# Replacements in a minibinder against an ATP synthase alpha subunit domain

Our target was the ATP synthase alpha subunit C-terminal domain-containing protein from Pseudomonadota.

Target sequence: MAQYRELAAFSQFASDLDEATRKQLEHGQRVTELMKQNQYSPMSVAEMALSLYAANEGYLDDVEVNKVLDFERALHDYMKSEHGDLLDKINQTGDYNGEIQDSLKSGLEKFKATQSW

Starting minibinder, 83 residues: SAYEKRREAEELQYILLSLPPPEFAEKSWRRMRRIIREPEAQRMLEAAKTPKERRKAVADISMARILRLMKRVAEEEERERNQ

Co-folded model of the target and the binder:
């Protein structure tokens, strides 16, 4: 968290931030919003995996910061409905292997294809 | 708990540092390679040659560590309920 705040302060001083630095700041803002929810309303292992996977793999890049929590809720509901077996596997194992990553990718892509965010 | 929250914050800091390859991220990369001791994670770090590969490796390592931590917490909570 301290490193995120230093990046935000750097952005305020540097009016000519390059695109990579700007994306890093925006990513940190999105992760911070997701973690606020975890502090007061604990997620299951699978729910956390969904939220962080979406953030890390760029699925939140076109989602406004003020809509990130709505996106997260819709994603969780969709995956519980359509990919319950995957979520059960993640909850039971806590694993993050290539097979699970591939399944998460497939679900996320279908979710975004069926929803406008 | 306070310990879990501190551990979670450390893992999230690694996720934040895995994003784009700005010059100020290289110091964090070297520190991470010294601190992370898991054999599978070390293999992923050694294989990552480009900045894009480095970002991916750190993200995957951080995700795996967070999910394992959450699984251990869930198991501990289940045992406490069954006492």
């Amino acid at each position: 968290m301290a490193q995120y705040r230093e990046l935000a302060a750097f952005s305020q001083f540097a009016s000519d931030l390059d695109e990579a630095t700007r994306k890093q700041l925006e990513h940190g803002q999105r992760v911070t919003e997701l973690m606020k929810q975890n502090q007061y309303s604990p997620m299951s292992v699978a729910e956390m995996a969904l939220s962080l996977y979406a953030a890390n793999e760029g699925y939140l890049d076109d989602v406004e910061v003020n809509k990130v929590l709505d996106f997260e809720r819709a994603l969780h509901d969709y995956m519980k409905s359509e990919h319950g077996d995957l979520l059960d596997k993640i909850n039971q194992t806590g694993d993050y292997n290539g097979e699970i990553q591939d399944s998460l990718k497939s679900g996320l892509e279908k979710f975004k294809a069926t929803q406008s965010w | 708990s306070a310990y879990e929250k501190r551990r979670e914050a450390e893992e999230l800091q690694y996720i934040l540092l895995s994003l784009p390859p700005p010059e100020f991220a290289e110091k964090s990369w070297r520190r991470m390679r010294r601190i992370i001791r898991e054999p599978e994670a070390q293999r992923m770090l050694e294989a990552a040659k480009t900045p894009k590969e480095r970002r991916k490796a750190v993200a995957d390592i951080s995700m795996a560590r967070i999910l394992r931590l959450m699984k251990r917490v869930a198991e501990e909570e289940e045992r406490e309920r069954n006492q």

Every structure and every change in binding here was calculated, and none was measured.

## M63R

Let's begin with M63R, which was predicted to impair binding severely. Met63, in the binder's fourth helix, had nestled against target Leu52, Tyr53 and Tyr96. With arginine there, the binder could not be placed reliably. Presumably this hydrophobic patch suited a flexible, nonpolar side chain and offered little to compensate for burying a charge. The starting design remained the incumbent, our best so far.

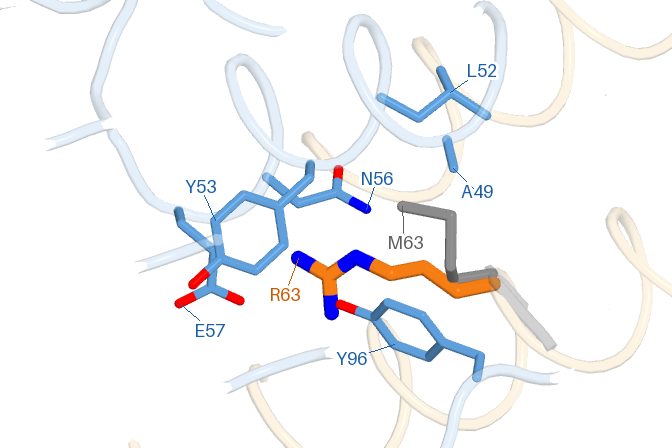
M63R laid onto the earlier pose, with the old side chain gray, the new one orange, and target residues including Leu52, Tyr53 and Tyr96 blue. Here and below, any dashes link polar atoms that lie close in one sampled model; some don't hold up in repeat predictions, and the text doesn't count them.

## I15V

With I15V, computed binding stayed about level, and we kept the incumbent. Neither side chain at this first-helix position made lasting contact with the target. The pose shifted and binder Pro21 met target Thr21, without evident benefit.

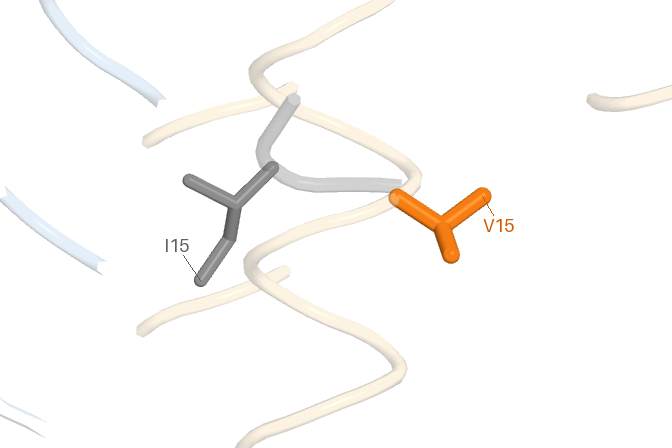
I15V, with the old binder laid onto the new pose and no target residue near enough to draw.

## L16W

The replacement L16W left the modelled interface about as good as before. In the first helix, Leu16 had only grazed target His27, whereas tryptophan, in a shifted pose, lay against target Leu52 and Asn56. Notice that added contact did not mean a better design; leucine stayed.

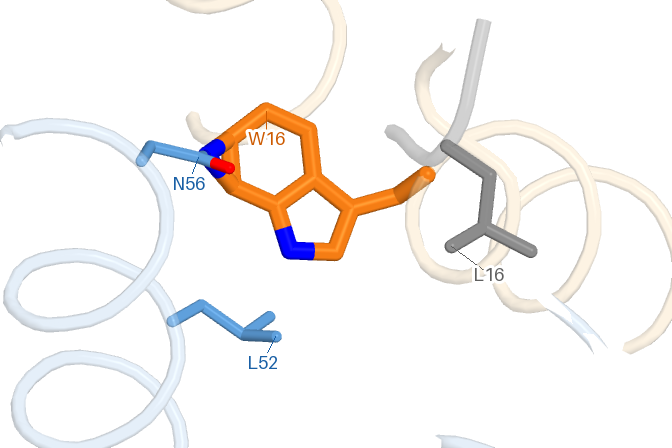
L16W beside target Leu52 and Asn56, with the old binder laid onto the new pose.

## L67Q

Computed binding went down sharply with L67Q. Leu67, one helical turn from binder Met63, had rested on target Val45, Ala49 and Tyr96, and the glutamine design found no dependable pose. Glutamine is similar in size, so the likely trouble was a polar amide in nonpolar surroundings.

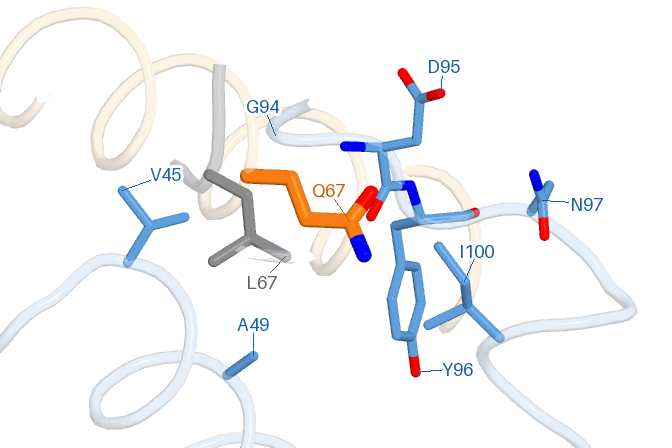
L67Q laid onto the earlier pose, among target residues including Val45, Ala49 and Tyr96.

## P20A

The P20A design was predicted to bind more weakly. Pro20, in a binder loop, had leaned on target Gln24; with alanine, the binder's placement became uncertain. Proline restricts the backbone, so the replacement may have loosened the loop as well as disturbing that contact.

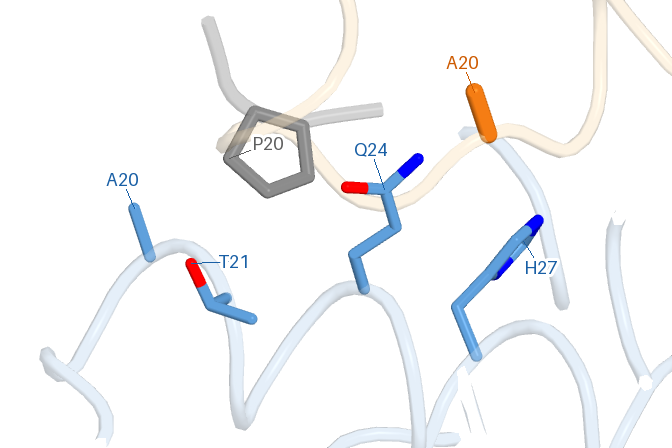
P20A laid onto the earlier pose, near target Ala20, Thr21, Gln24 and His27.

## E8F

E8F made no appreciable difference to predicted binding and was not kept. Glu8, in the first helix, had no regular partner on the target. The pose shifted, but phenylalanine merely brushed target Gln3, probably burying too little of its ring to matter.

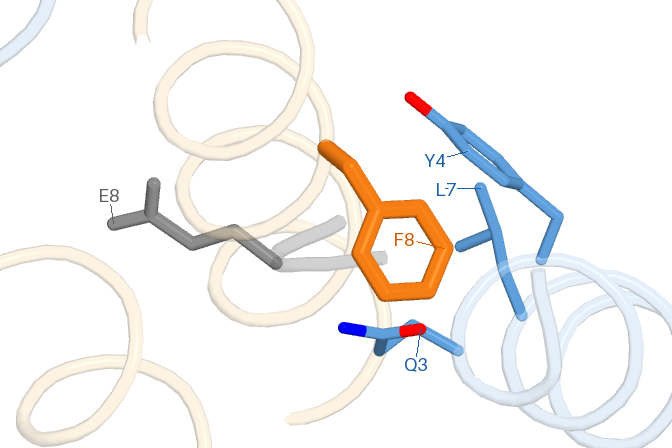
E8F near target Gln3, Tyr4 and Leu7, with the old binder laid onto the new pose.

## L12F

One turn along that helix, L12F left computed binding essentially unchanged. Although the pose moved, neither leucine nor phenylalanine engaged the target consistently. Our incumbent was still the starting design.

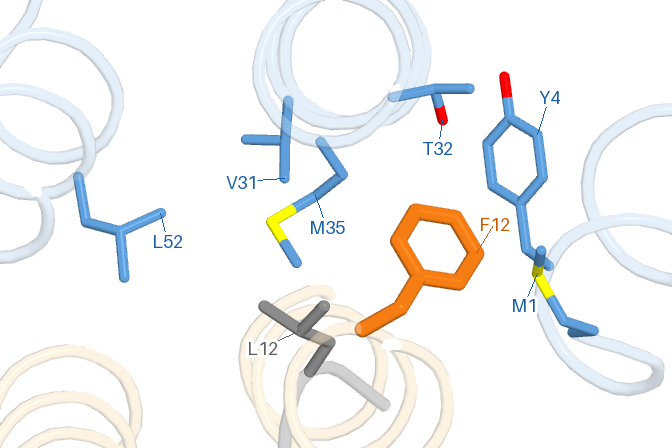
L12F with surrounding target residues, including Val31, Met35 and Leu52.

## F24E

The replacement F24E was predicted to improve binding greatly. Phe24, in the binder's loop, had lain against target Gln24, while glutamate held no persistent contact, and the binder adopted a different pose. So why the gain? The local contacts did not explain it. Perhaps exchanging a sticky ring for a water-loving charge disfavored the old arrangement. This design became the incumbent, and Glu24 was carried forward.

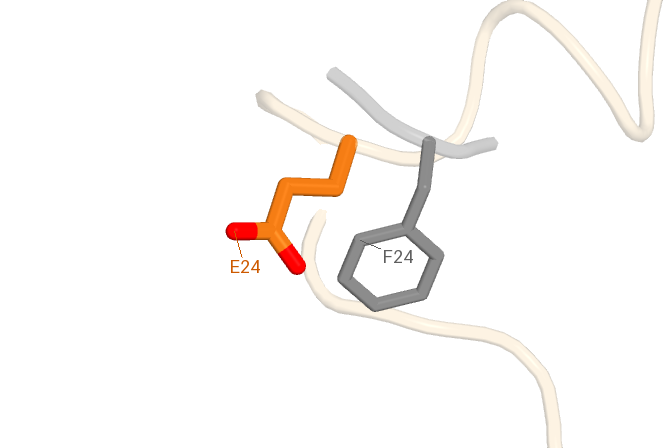
F24E, with the old binder laid onto the new pose and no target residue within drawing range.

## Y14P

With Y14P, the modelled interface deteriorated badly. In the incumbent's first helix, Tyr14 had touched target Met1; proline lost that contact, and the pose changed. Proline lacks the backbone hydrogen that helical hydrogen bonding needs, so distortion of the helix was a plausible cause.

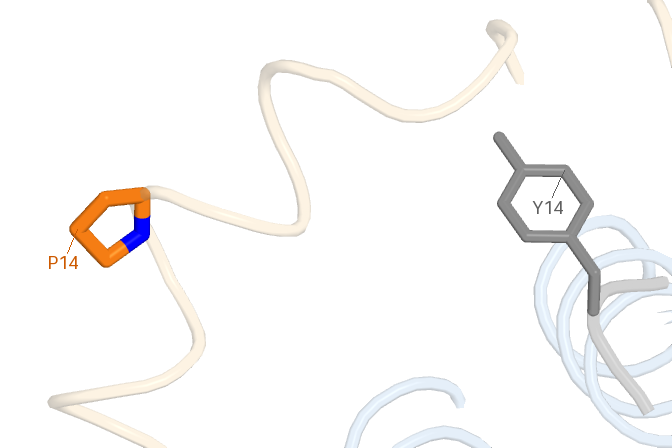
Y14P, with the old binder laid onto the new pose and no target residue close enough to show.

## P20Q

Predicted binding held steady with P20Q. In the incumbent's pose, loop residue Pro20 no longer had a stable target contact. Glutamine reached target His27 and hydrogen-bonded to it, but that bond may only have repaid the cost of losing water and loop rigidity. We kept proline. Remember that the alanine result came before F24E changed the pose.

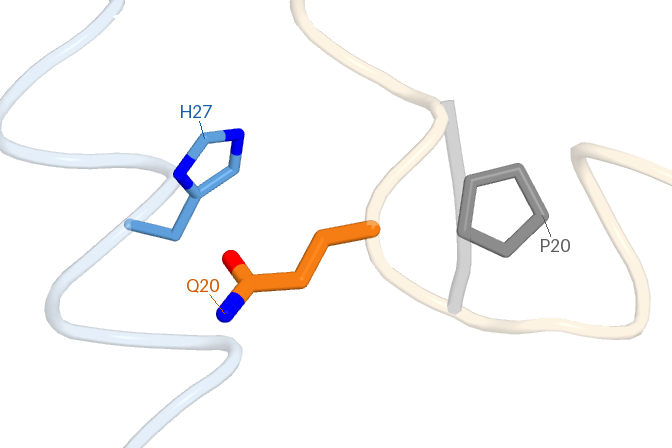
P20Q beside target His27.

## Q13F

The Q13F design was predicted to bind far more weakly. Gln13, in the first helix, had hydrogen-bonded to target Asn38 and rested against target Leu52. Phenylalanine gave up the bond and contacted target Met35, Met48 and Leu52 as the pose shifted. Those sound like good hydrophobic partners, but the rigid ring may have been too bulky to fit without displacing the binder.

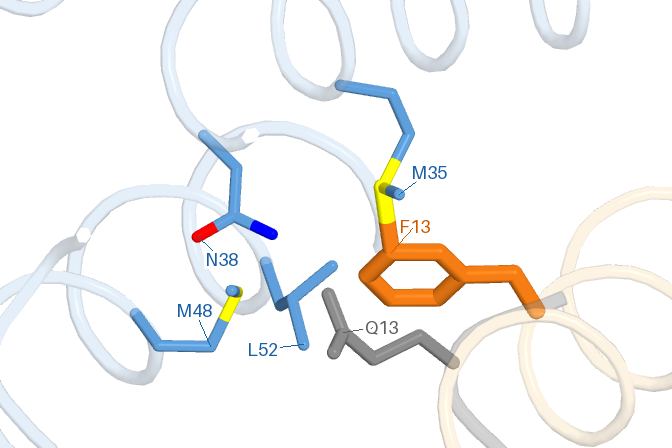
Q13F among target Met35, Asn38, Met48 and Leu52.

## M63E

M63E sent computed binding steeply down. Binder Met63 had still occupied the patch formed by target Leu52, Tyr53 and Tyr96, and glutamate left no trustworthy placement. Both signs of charge had now fared poorly here, which suggested a need for nonpolar character.

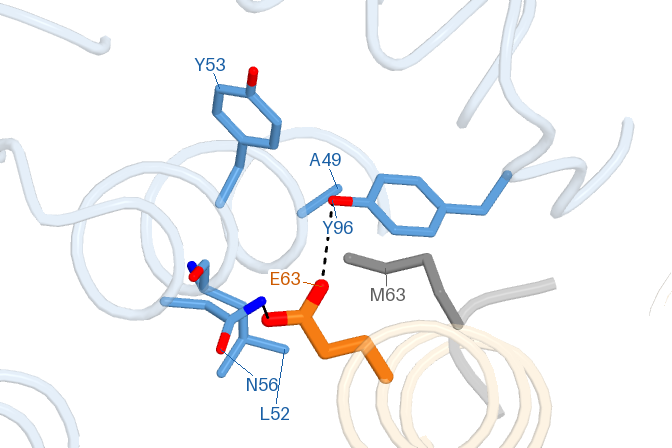
M63E with target residues including Leu52, Tyr53 and Tyr96.

## R55M

In the fourth helix, R55M was predicted to impair binding. Arg55 had made only glancing contact with target Asn56, and methionine did not maintain even that. So light a contact hardly explained the loss, although arginine's polar tip may have suited the asparagine better.

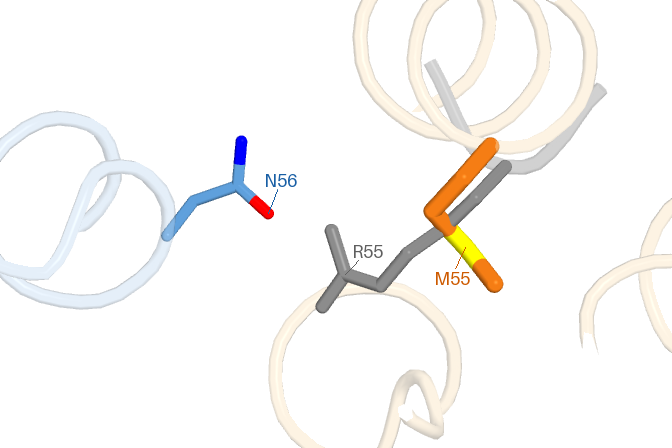
R55M near target Asn56.

## K71L

The modelled interface improved with K71L. Lys71, in the fourth helix, had stretched along target Gln92, Thr93 and Gly94, whereas leucine settled against Thr93. Leucine favors helices and can cover threonine's methyl group without drawing a charge out of water, and either property might have helped. The new incumbent carried both F24E and K71L.

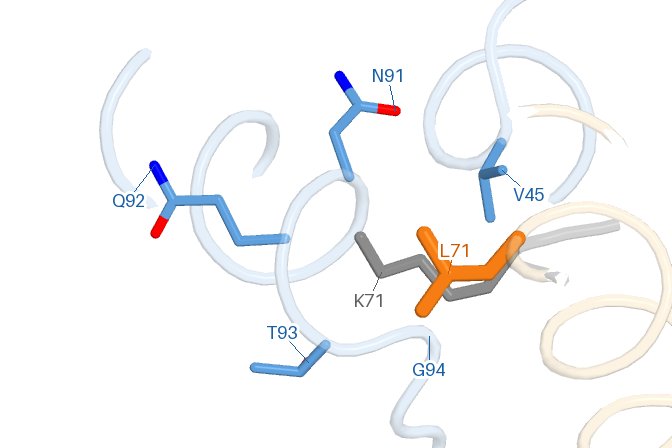
K71L with target Val45, Asn91, Gln92, Thr93 and Gly94.

## P51Y

Computed binding went far down with P51Y. Neither residue at this position, early in the fourth helix, had a sustained target contact, so the contacts gave us no explanation. Proline often suits the beginning of a helix, and an effect on the binder's own shape was possible.

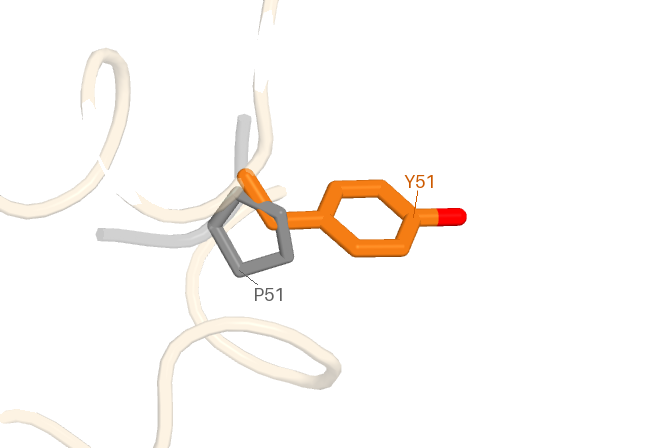
P51Y, with no target residue near enough to appear.

## Q13I

The Q13I design was predicted to bind about as tightly as the incumbent, which stayed. Isoleucine lost binder Gln13's hydrogen bond to target Asn38, but kept contact with target Leu52 and added Met35. Compare that with phenylalanine: the bond was apparently replaceable, making size or shape the likelier problem with the ring.

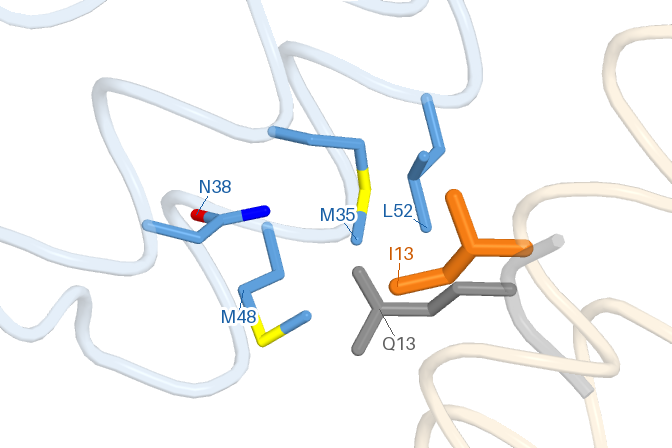
Q13I among target Met35, Asn38, Met48 and Leu52.

## Y14P on the F24E, K71L background

Made on this incumbent, Y14P was predicted to impair binding heavily. This time binder Tyr14 had no consistent target contact to lose, yet proline left the pose unresolved. That strengthened the inference that the damage lay in the first helix's backbone.

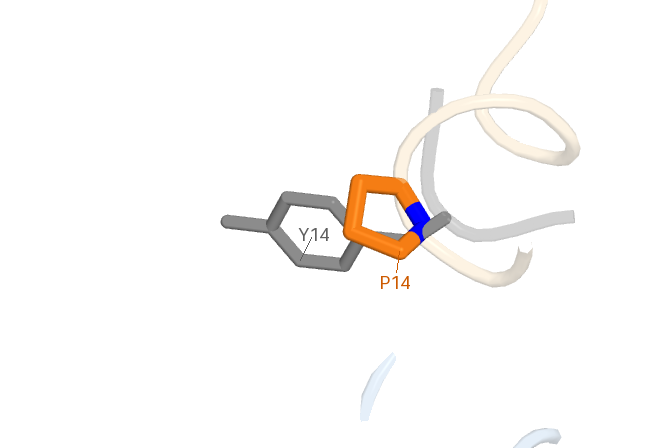
Y14P laid onto the earlier pose, with no target residue close enough to draw.

## F24E and K71L together

The best design overall carried just F24E and K71L. It was predicted to bind far more tightly than the start, through a confidently modelled interface.

Final sequence: SAYEKRREAEELQYILLSLPPPEEAEKSWRRMRRIIREPEAQRMLEAAKTPKERRKAVADISMARILRLMLRVAEEEERERNQ

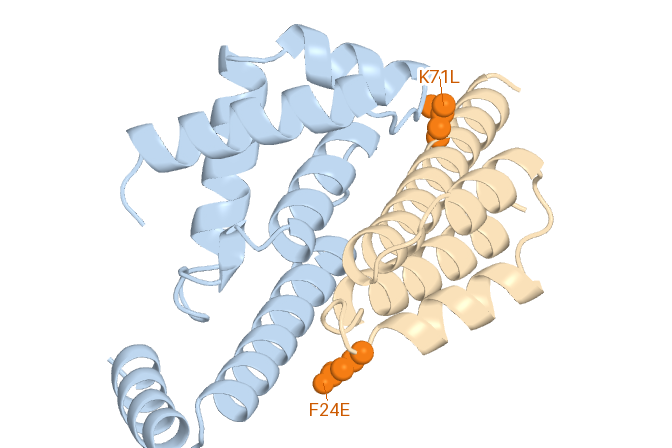
The whole final complex, with the target pale blue, the binder pale orange, and the F24E and K71L side chains as orange spheres.

So what did this target want? The predictions favored a nonpolar stripe on the binder's fourth helix. Met63 met target Leu52, Tyr53 and Tyr96, while Leu67 met target Val45, Ala49, Gly94 and Tyr96. Binder Ile66, Met70 and Leu71 extended the stripe onto target Leu52, Met48 and Thr93, respectively. From the first helix, Gln13, Leu16 and Leu17 also converged on target Leu52.

Hydrogen bonds bordered this core: binder Gln13 to target Asn38, Arg55 to target Asn56, Lys56 to target Gln101, and the Leu17 backbone to target His27. On the binder, the predictions favored arginine over methionine at 55, leucine over lysine at 71, and glutamate over phenylalanine at 24, and they accepted either glutamine or isoleucine at 13.

They disfavored charge at binder position 63, a polar amide at 67, a bulky ring at 13, proline at 14, tyrosine at 51 and, in the starting pose, alanine at 20. Above all, they favored keeping the hydrophobic core and its supporting helices intact over simply adding contacts.